Fitting an antibody around a pilotin's tryptophan

A tryptophan sits on one strand of this target, a type 3 secretion system pilotin from Gammaproteobacteria, offering a broad ring to pack against and an NH for hydrogen bonding. Several arginines lie nearby. The binder is an antibody Fv, and its structures and binding outcomes here are all computed, not measured.

Target: MLLPLALLLGGCVSQPAPMSPKVTVGGSVGGVSLQARQAQLRLRLYAVVQGRMQTIAERRYRVSGLPLRYAFDLEVDRLEGEALYLRTELSWVGVAAVQASAWQQVAAGVDERVRLVRRDCFPNCTAARPEERSGND

Starting antibody: VH: EVQLVESGGGLVQPGGSLRLSCEASEITFGNSFMNWVRQAPGKGLEWVSIIDGDGLTLYADSVKGRFTISRDNSKNTMYLQMNSLRAEDTAVYYCARGDVSFVLDFWGQGTLVTVSS VL: QSVLTQPPSVSAAPGQKVTISCSGSSSNIGGNNVSWYQQLPGTAPKLLIYDNNVRPSGIPDRFSGSKSGTSATLGITGLQTGDEADYYCGTEDDSVLRGVFGGGTKLTVL

A model of the two together, with the target as the first chain:
Amino acid sequence: MLLPLALLLGGCVSQPAPMSPKVTVGGSVGGVSLQARQAQLRLRLYAVVQGRMQTIAERRYRVSGLPLRYAFDLEVDRLEGEALYLRTELSWVGVAAVQASAWQQVAAGVDERVRLVRRDCFPNCTAARPEERSGND
Amino acid sequence: EVQLVESGGGLVQPGGSLRLSCEASEITFGNSFMNWVRQAPGKGLEWVSIIDGDGLTLYADSVKGRFTISRDNSKNTMYLQMNSLRAEDTAVYYCARGDVSFVLDFWGQGTLVTVSS
Amino acid sequence: QSVLTQPPSVSAAPGQKVTISCSGSSSNIGGNNVSWYQQLPGTAPKLLIYDNNVRPSGIPDRFSGSKSGTSATLGITGLQTGDEADYYCGTEDDSVLRGVFGGGTKLTVL
């Protein structure tokens, strides 16, 4: 038996307003070994709007292993039937250089597996050692 | 050795059409973003168009509706169909391979398009 | 007008050091990595630096790059007459998969 929630919350406090209808774009990221390093995954979700590509969401994850489960919870009206694309970039924590990446079309309600493709410099796409005469990076 | 070779440039009158080709060797187009970048005489680089592995196409506003990028992965070739050409389209047209981060790591030697009466 | 701003020209003597700046905004350089391209006279552009400061194979270590905030800098030390070229910064805009370039900087080695 449920007690009246209003009595526990001071009477007039209602449930939070229902959120707008949402859909999920999500799945897993894999395809490379992190080689016992800490990494950051930057996932950007894009929609094509009138022939222009626009970022509609971004997620960042710090990970010590793959696969990673990711999710974007989006309001349905933001999608408007547009094609969606997912950009995934892997870098080591503290290093801006991208080690591996992926690009693919995605759909809400589909378990979208991301297979990272290594750059030629993987796993050492690090900053070049600065010249001593050039000073700081 | 990776090479990108453009062809199809030439002299054309305003309102005319040309089709440029870019053929790659030693790489596949399938997973690459392929780009057209142009350079008017004495000017800087201007991005024109991109096509991804799934056939998504994007265009600079200056060419939208007049130019069409396409690819044929079985021939390892990208195309730029240029219609309704204008004098300001006069440039060397480069094809360039990029990744998802717009790092253009291979460039062709370019093909000259001259639009003049 | 270019989205990214570079000085139109720089010059220095052989053996000296120069820097070339590239100014953008939060929507491009601020959120994205920067590449640099070298264009020798009469030739196609060539990737010189990517991801702010990474040199591709074959690029000597006297070329360096950095990024801070919405600006990027290319450094060249030990200038040689063969470095005389146009230099372009490039990046993307956060809102679209579109490359943007600076207007270019002509390096003259005197």

Numbering runs sequentially along each chain, and antibody residues are marked heavy or light. At the start, heavy Phe33, Asp52, Leu56 and Val100 and light Leu97 surround that tryptophan, the target's Trp103. Each mutant is built on and compared with the reference, the best design so far.

1. Are heavy V100I, light S95N and light L97F together an improvement or a regression? A predicted regression. In CDR-L3, light Phe97 leaves the target's Trp103 for Tyr46 and Met53, while the other new residues keep their predecessors' contacts. Heavy Asp52 stops packing on Trp103, and light Asp94 loses its salt bridge to the target's Arg44. Those losses may outweigh the gain, but no single mutation can be blamed.

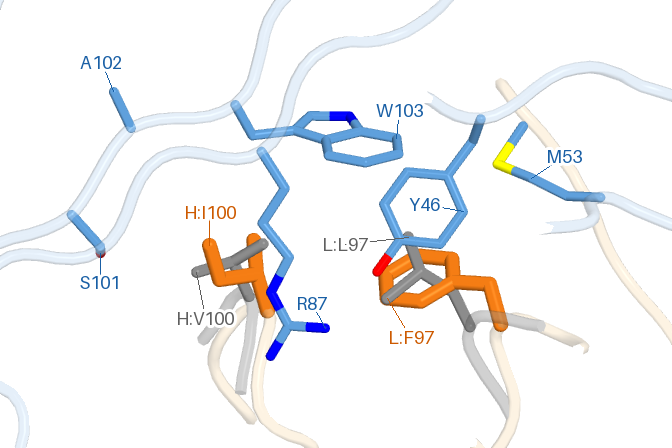
Heavy V100I and light L97F near the target's Tyr46, Met53, Arg87 and Trp103, with old side chains gray, new ones orange and target residues blue. Here and below, any dashes link polar atoms that lie close in one sampled model; a bond that most other predictions lack is treated as absent in the text.

2. Does heavy F33M retain, exceed or fall short of the reference's binding? It is predicted to fall short. This CDR-H1 position packs on the target's Trp103 with either residue, so the contacts alone do not explain it. A flat, rigid phenyl ring plausibly suits the indole better than a flexible methionine does.

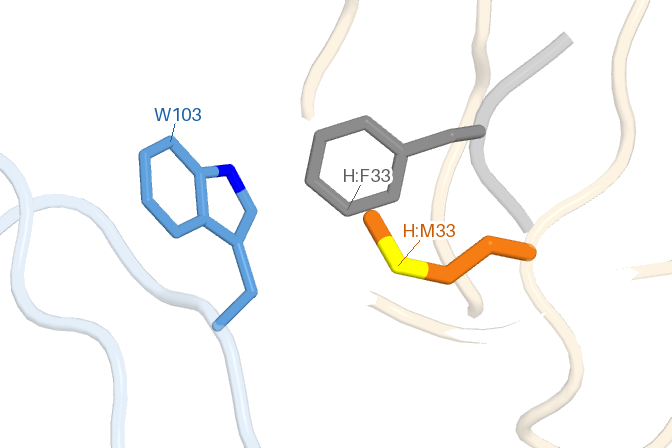
Heavy F33M beside the target's Trp103.

3. Is binding stronger or weaker with light N32Y, Y50R and D51E? Far weaker in the prediction, with no reliable pose to inspect. In the reference, light Asn32 hydrogen-bonds to the target's Arg44, while light Tyr50 packs on Arg119 and light Asp51 forms a salt bridge with it. Bringing another arginine to Arg119 could cause repulsion, though the two other side chains also grow and may fit poorly.

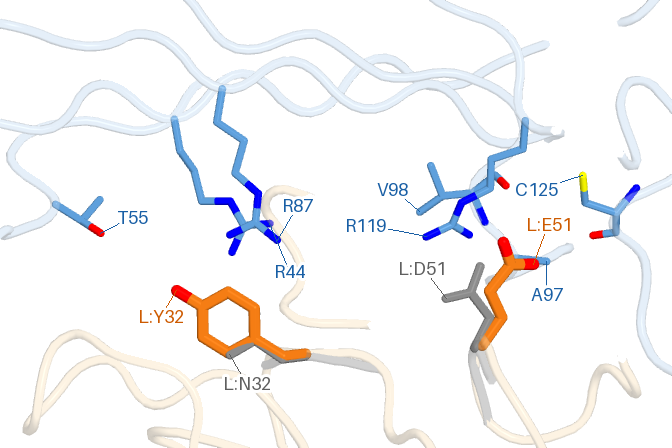
Light N32Y and D51E laid onto the reference pose, near the target's Arg44, Val98 and Arg119.

4. Would heavy G53N, heavy D99N and light S95K make the complex more or less stable? Much less stable, the modelling suggests, and it finds no dependable pose. Heavy Gly53 had no steady contact, light Ser95 bonded through its backbone to the target's Thr55, and heavy Asp99 in CDR-H3 paired with Arg119. Removing a negative charge and adding a positive one probably suits this arginine-rich surface badly.

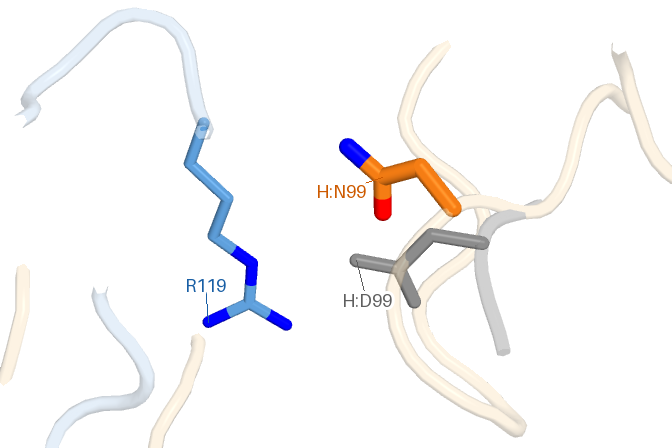
Heavy D99N laid onto the reference pose, beside the target's Arg119.

5. Is heavy V100I alone an improvement or a regression? A computed regression. Isoleucine still packs on the target's Arg87 and Trp103, but valine's backbone hydrogen bond to Arg87 is gone, as is the bond from light Asn33 to the backbone of the target's Ala96. In this setting, the extra carbon may nudge CDR-H3 out of place.

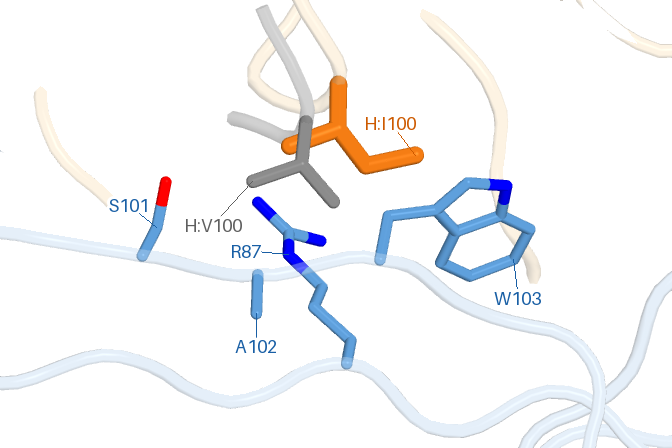
Heavy V100I near the target's Arg87, Ser101, Ala102 and Trp103.

6. With heavy L56G, D99F and S101N plus light E92D, is binding retained, exceeded or reduced? The prediction falls far short, and the pose is uncertain. Heavy Leu56 had covered the target's Met53, Tyr85 and Trp103, which glycine cannot do. Heavy Asp99 and light Glu92 had formed salt bridges to the target's Arg119 and Arg87, and heavy Ser101 had bonded to Glu89. Too much changes to single out a cause.

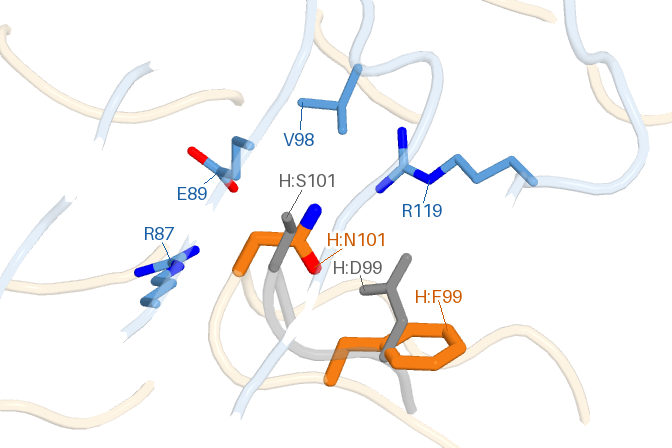
Heavy S101N and D99F laid onto the reference pose, near the target's Arg87, Glu89, Val98 and Arg119.

7. Stronger or weaker with heavy D52T, heavy V100I and light L97F? Predicted to be stronger, so this becomes the reference. In CDR-H2, heavy Thr52 only grazes the target's Trp103, and heavy Asp54 takes over the hydrogen bond that Asp52 made. Light Phe97 now spans the target's Tyr46, Met53 and Trp103, while heavy Ile100 keeps valine's contacts. Mutant 1 shared two of these mutations, so their value seems to depend on their company.

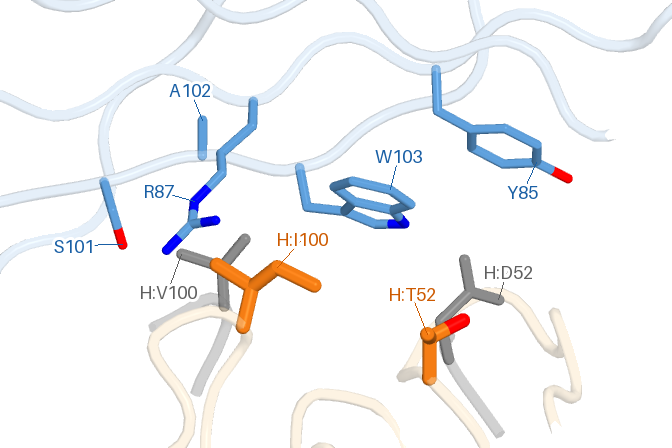
Heavy V100I and D52T near the target's Tyr85, Arg87 and Trp103.

8. Would light S95N leave the complex more or less stable? About equally stable in the model, and the reference stays. Light Ser95 has no steady contact in this reference, and asparagine merely brushes the target's Met53. Swapping these small polar side chains apparently matters little.

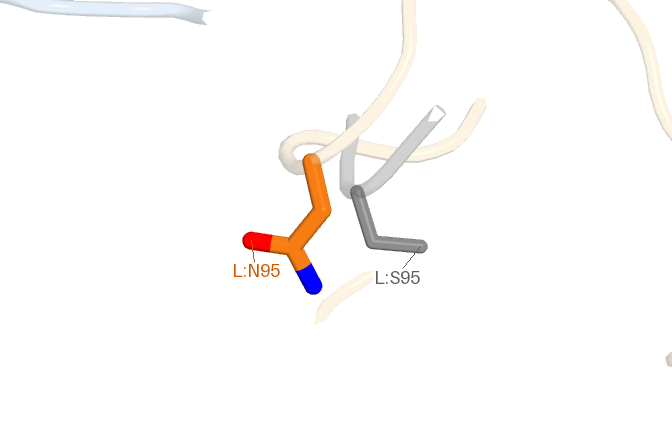
Light S95N, with no target residue close enough to draw.

9. Is light Y50H an improvement or a regression? A predicted improvement, and it is carried forward. At this framework position just before CDR-L2, tyrosine had only skimmed the target's Arg119 and Cys121. Histidine makes a hydrogen bond to Arg119. An uncharged imidazole can accept such a bond from arginine, which likely explains the gain.

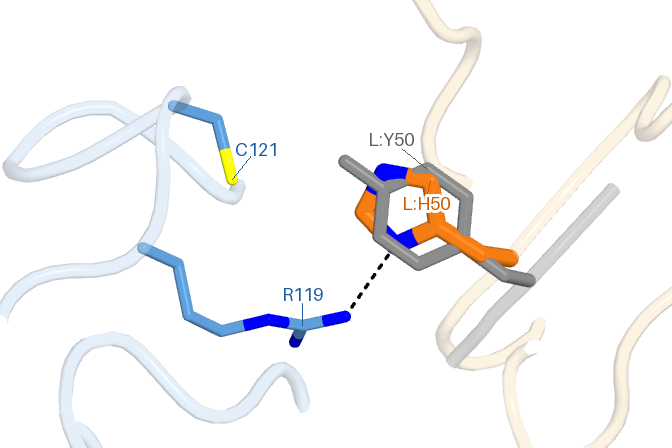
Light Y50H beside the target's Arg119 and Cys121.

10. Do heavy I100L and S101T with light D94R and S95G retain, exceed or fall short of the reference? They roughly retain its predicted binding and are not kept. Heavy Leu100 shifts its packing from the target's Val98 and Arg119 toward Trp103, while heavy Thr101 bonds to Arg119 instead of Arg87. Light Arg94 gives up aspartate's salt bridge to the target's Arg42, but light Gly95 gains backbone bonds to Tyr46 and Arg87. Gains and losses appear to cancel.

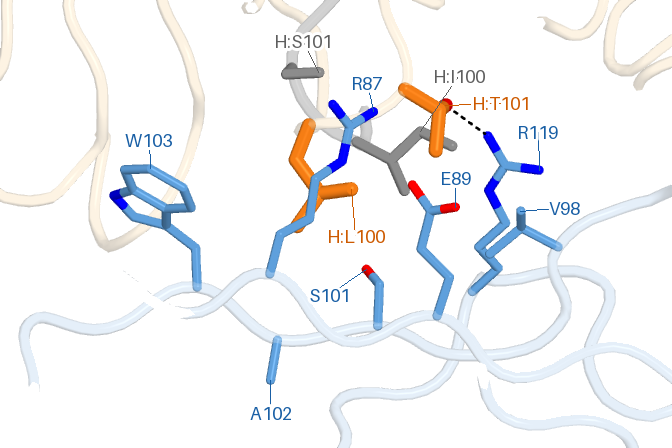
Heavy I100L and S101T near the target's Arg87, Val98, Trp103 and Arg119.

11. Is binding stronger or weaker with heavy L58V and I100V plus light D94S and S95T? Stronger by prediction, making this the new reference. Light Thr95 packs on the target's Gln54 and forms backbone hydrogen bonds with Thr55, where serine made only glancing contact. Heavy Val100 adds packing on the target's Glu89, and light Val96 gains Arg52. Meanwhile heavy Val58 loosens its hold on Met53, and light Ser94 lacks the Arg42 salt bridge. Threonine's preference for extended backbones may help CDR-L3 lie along the target strand, though its effect is not isolated.

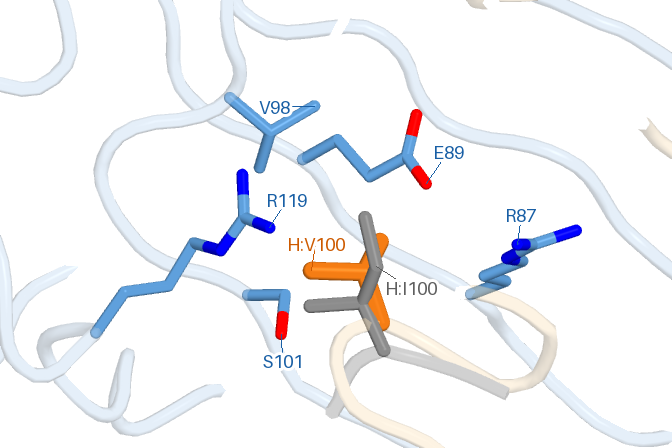
Heavy I100V near the target's Arg87, Glu89, Val98 and Arg119.

12. Would light V96Y make the complex more or less stable? Its computed stability is about the same, so valine stays. Both side chains pack on the target's Arg52 and Gln54. There seems to be room for a ring here, but little more for it to grip.

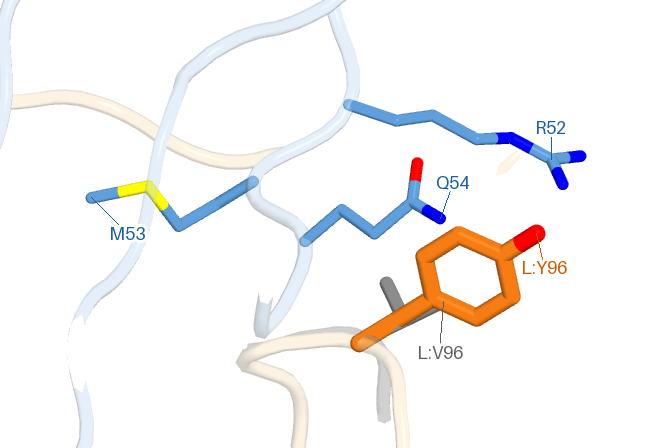
Light V96Y beside the target's Arg52, Met53 and Gln54.

13. Is light D51G an improvement or a regression? Neither, as it is predicted to perform on par, and the reference is unchanged. This CDR-L2 aspartate packed on the target's Ala97, bonded to the Val98 backbone and formed a salt bridge with Arg119. Glycine keeps just a faint touch on Ala97. The contacts do not explain such tolerance, although Arg119 has other partners in heavy Asp99 and light His50.

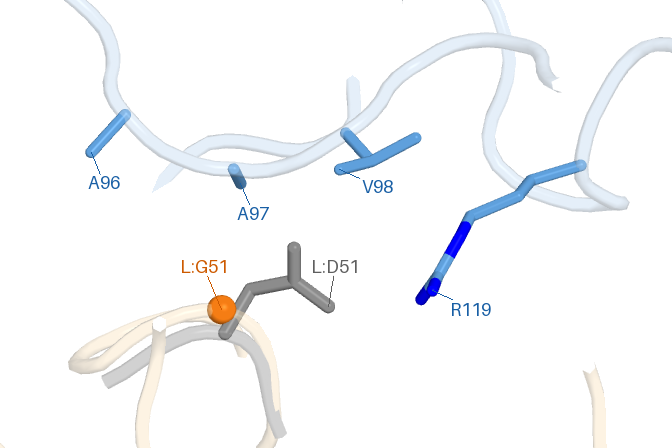
Light D51G near the target's Ala96, Ala97, Val98 and Arg119.

14. Do heavy V58T and D99S with light N33I and F97L retain, exceed or fall short of the reference? They fall far short in the prediction. Heavy Thr58 and light Leu97 keep the old contacts. Heavy Ser99, however, reduces the salt bridge with the target's Arg119 to a hydrogen bond, and light Ile33 cannot make asparagine's bond to the Ala96 backbone. Heavy Val100 also loses its backbone bond to the target's Arg87. These polar losses are the likeliest cause.

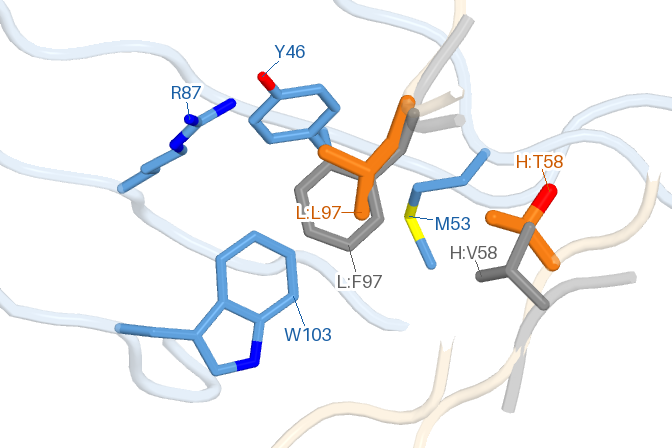
Light F97L and heavy V58T near the target's Tyr46, Met53, Arg87 and Trp103.

15. Stronger or weaker with heavy T52D, heavy D54N and light H50Y? Predicted to be weaker. The hydrogen bond to the target's Trp103 moves from heavy position 54 back to Asp52, leaving Asn54 without a steady partner. Light Tyr50 packs on the target's Arg119 without histidine's bond, and heavy Val100 loses packing on Val98 and Arg119. This agrees with mutant 9, although the heavy mutations may contribute.

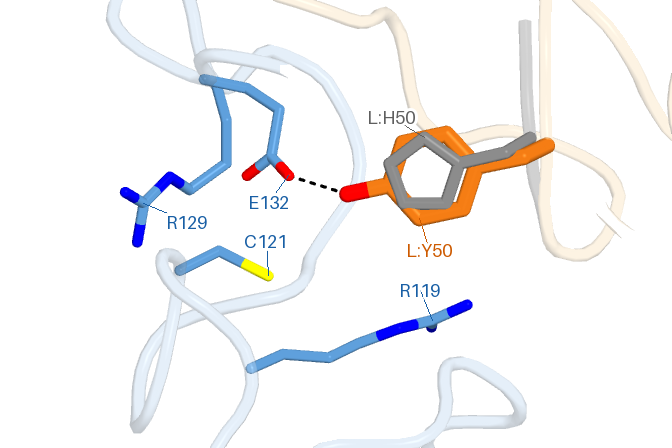
Light H50Y near the target's Arg119, Cys121, Arg129 and Glu132.

16. Would light V54T, R55S, E92D and T95F make the complex more or less stable? Less stable, as modelled. Light Thr54 adds a bond to the target's Cys125 backbone, but light Ser55 drops arginine's bond to the Ala127 backbone. The shorter light Asp92 reaches the target's Arg87 alone, where glutamate also reached Arg44. Light Phe95 loses threonine's packing on Gln54, and light His50 lets go of Arg119. The scattered losses probably add up.

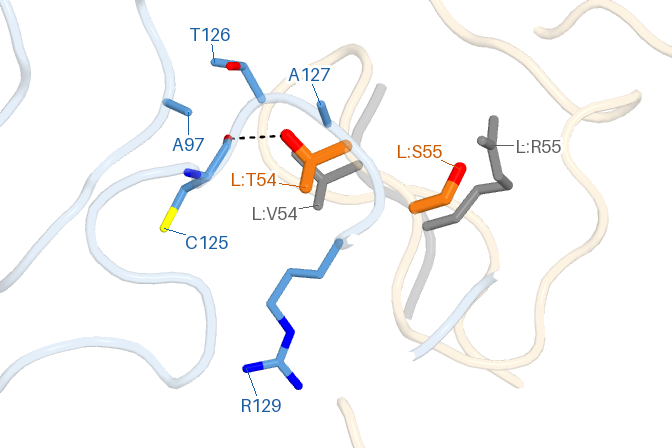
Light V54T and R55S near the target's Cys125, Thr126, Ala127 and Arg129.

The best design is mutant 11, with a confidently modelled interface and far better predicted binding than the start. It carries heavy D52T and L58V and light Y50H, D94S, S95T and L97F, with heavy position 100 back at valine.

Final antibody: VH: EVQLVESGGGLVQPGGSLRLSCEASEITFGNSFMNWVRQAPGKGLEWVSIITGDGLTVYADSVKGRFTISRDNSKNTMYLQMNSLRAEDTAVYYCARGDVSFVLDFWGQGTLVTVSS VL: QSVLTQPPSVSAAPGQKVTISCSGSSSNIGGNNVSWYQQLPGTAPKLLIHDNNVRPSGIPDRFSGSKSGTSATLGITGLQTGDEADYYCGTEDSTVFRGVFGGGTKLTVL

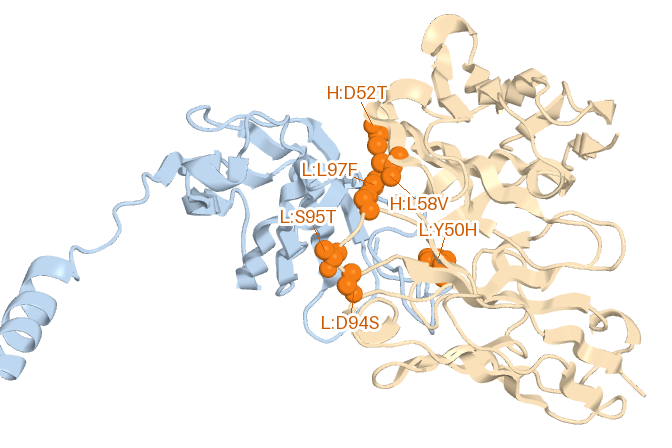
The final complex, with the target pale blue, the antibody pale orange and side chains that differ from the start as orange spheres.

So what does this target want? Around its Trp103, Met53 and Tyr46, the predictions favor hydrophobic cover from heavy Phe33, heavy Leu56 and light Phe97, with heavy Thr52 alongside and heavy Asp54 accepting the indole's hydrogen bond. Of these, only Phe33 is tested alone, and it does better than methionine.

At the target's arginines, they favor acids and hydrogen-bond acceptors: light His50 and heavy Asp99 for Arg119, and the long light Glu92 for Arg44 and Arg87. Backbone bonds complete the interface, with a compact heavy Val100 at the target's Arg87, light Thr95 along Thr55, and light Asn33 reaching the Ala96 backbone.

The predictions argue against removing heavy Asp99, since every mutant lacking it fares far worse, although always with other mutations present. Stripping heavy Leu56 or placing a positive charge beside the target's Arg119 looks risky on similarly indirect evidence. Not every contact needs protecting, however: light position 51 accepts glycine and light position 96 accepts tyrosine with little change in predicted binding.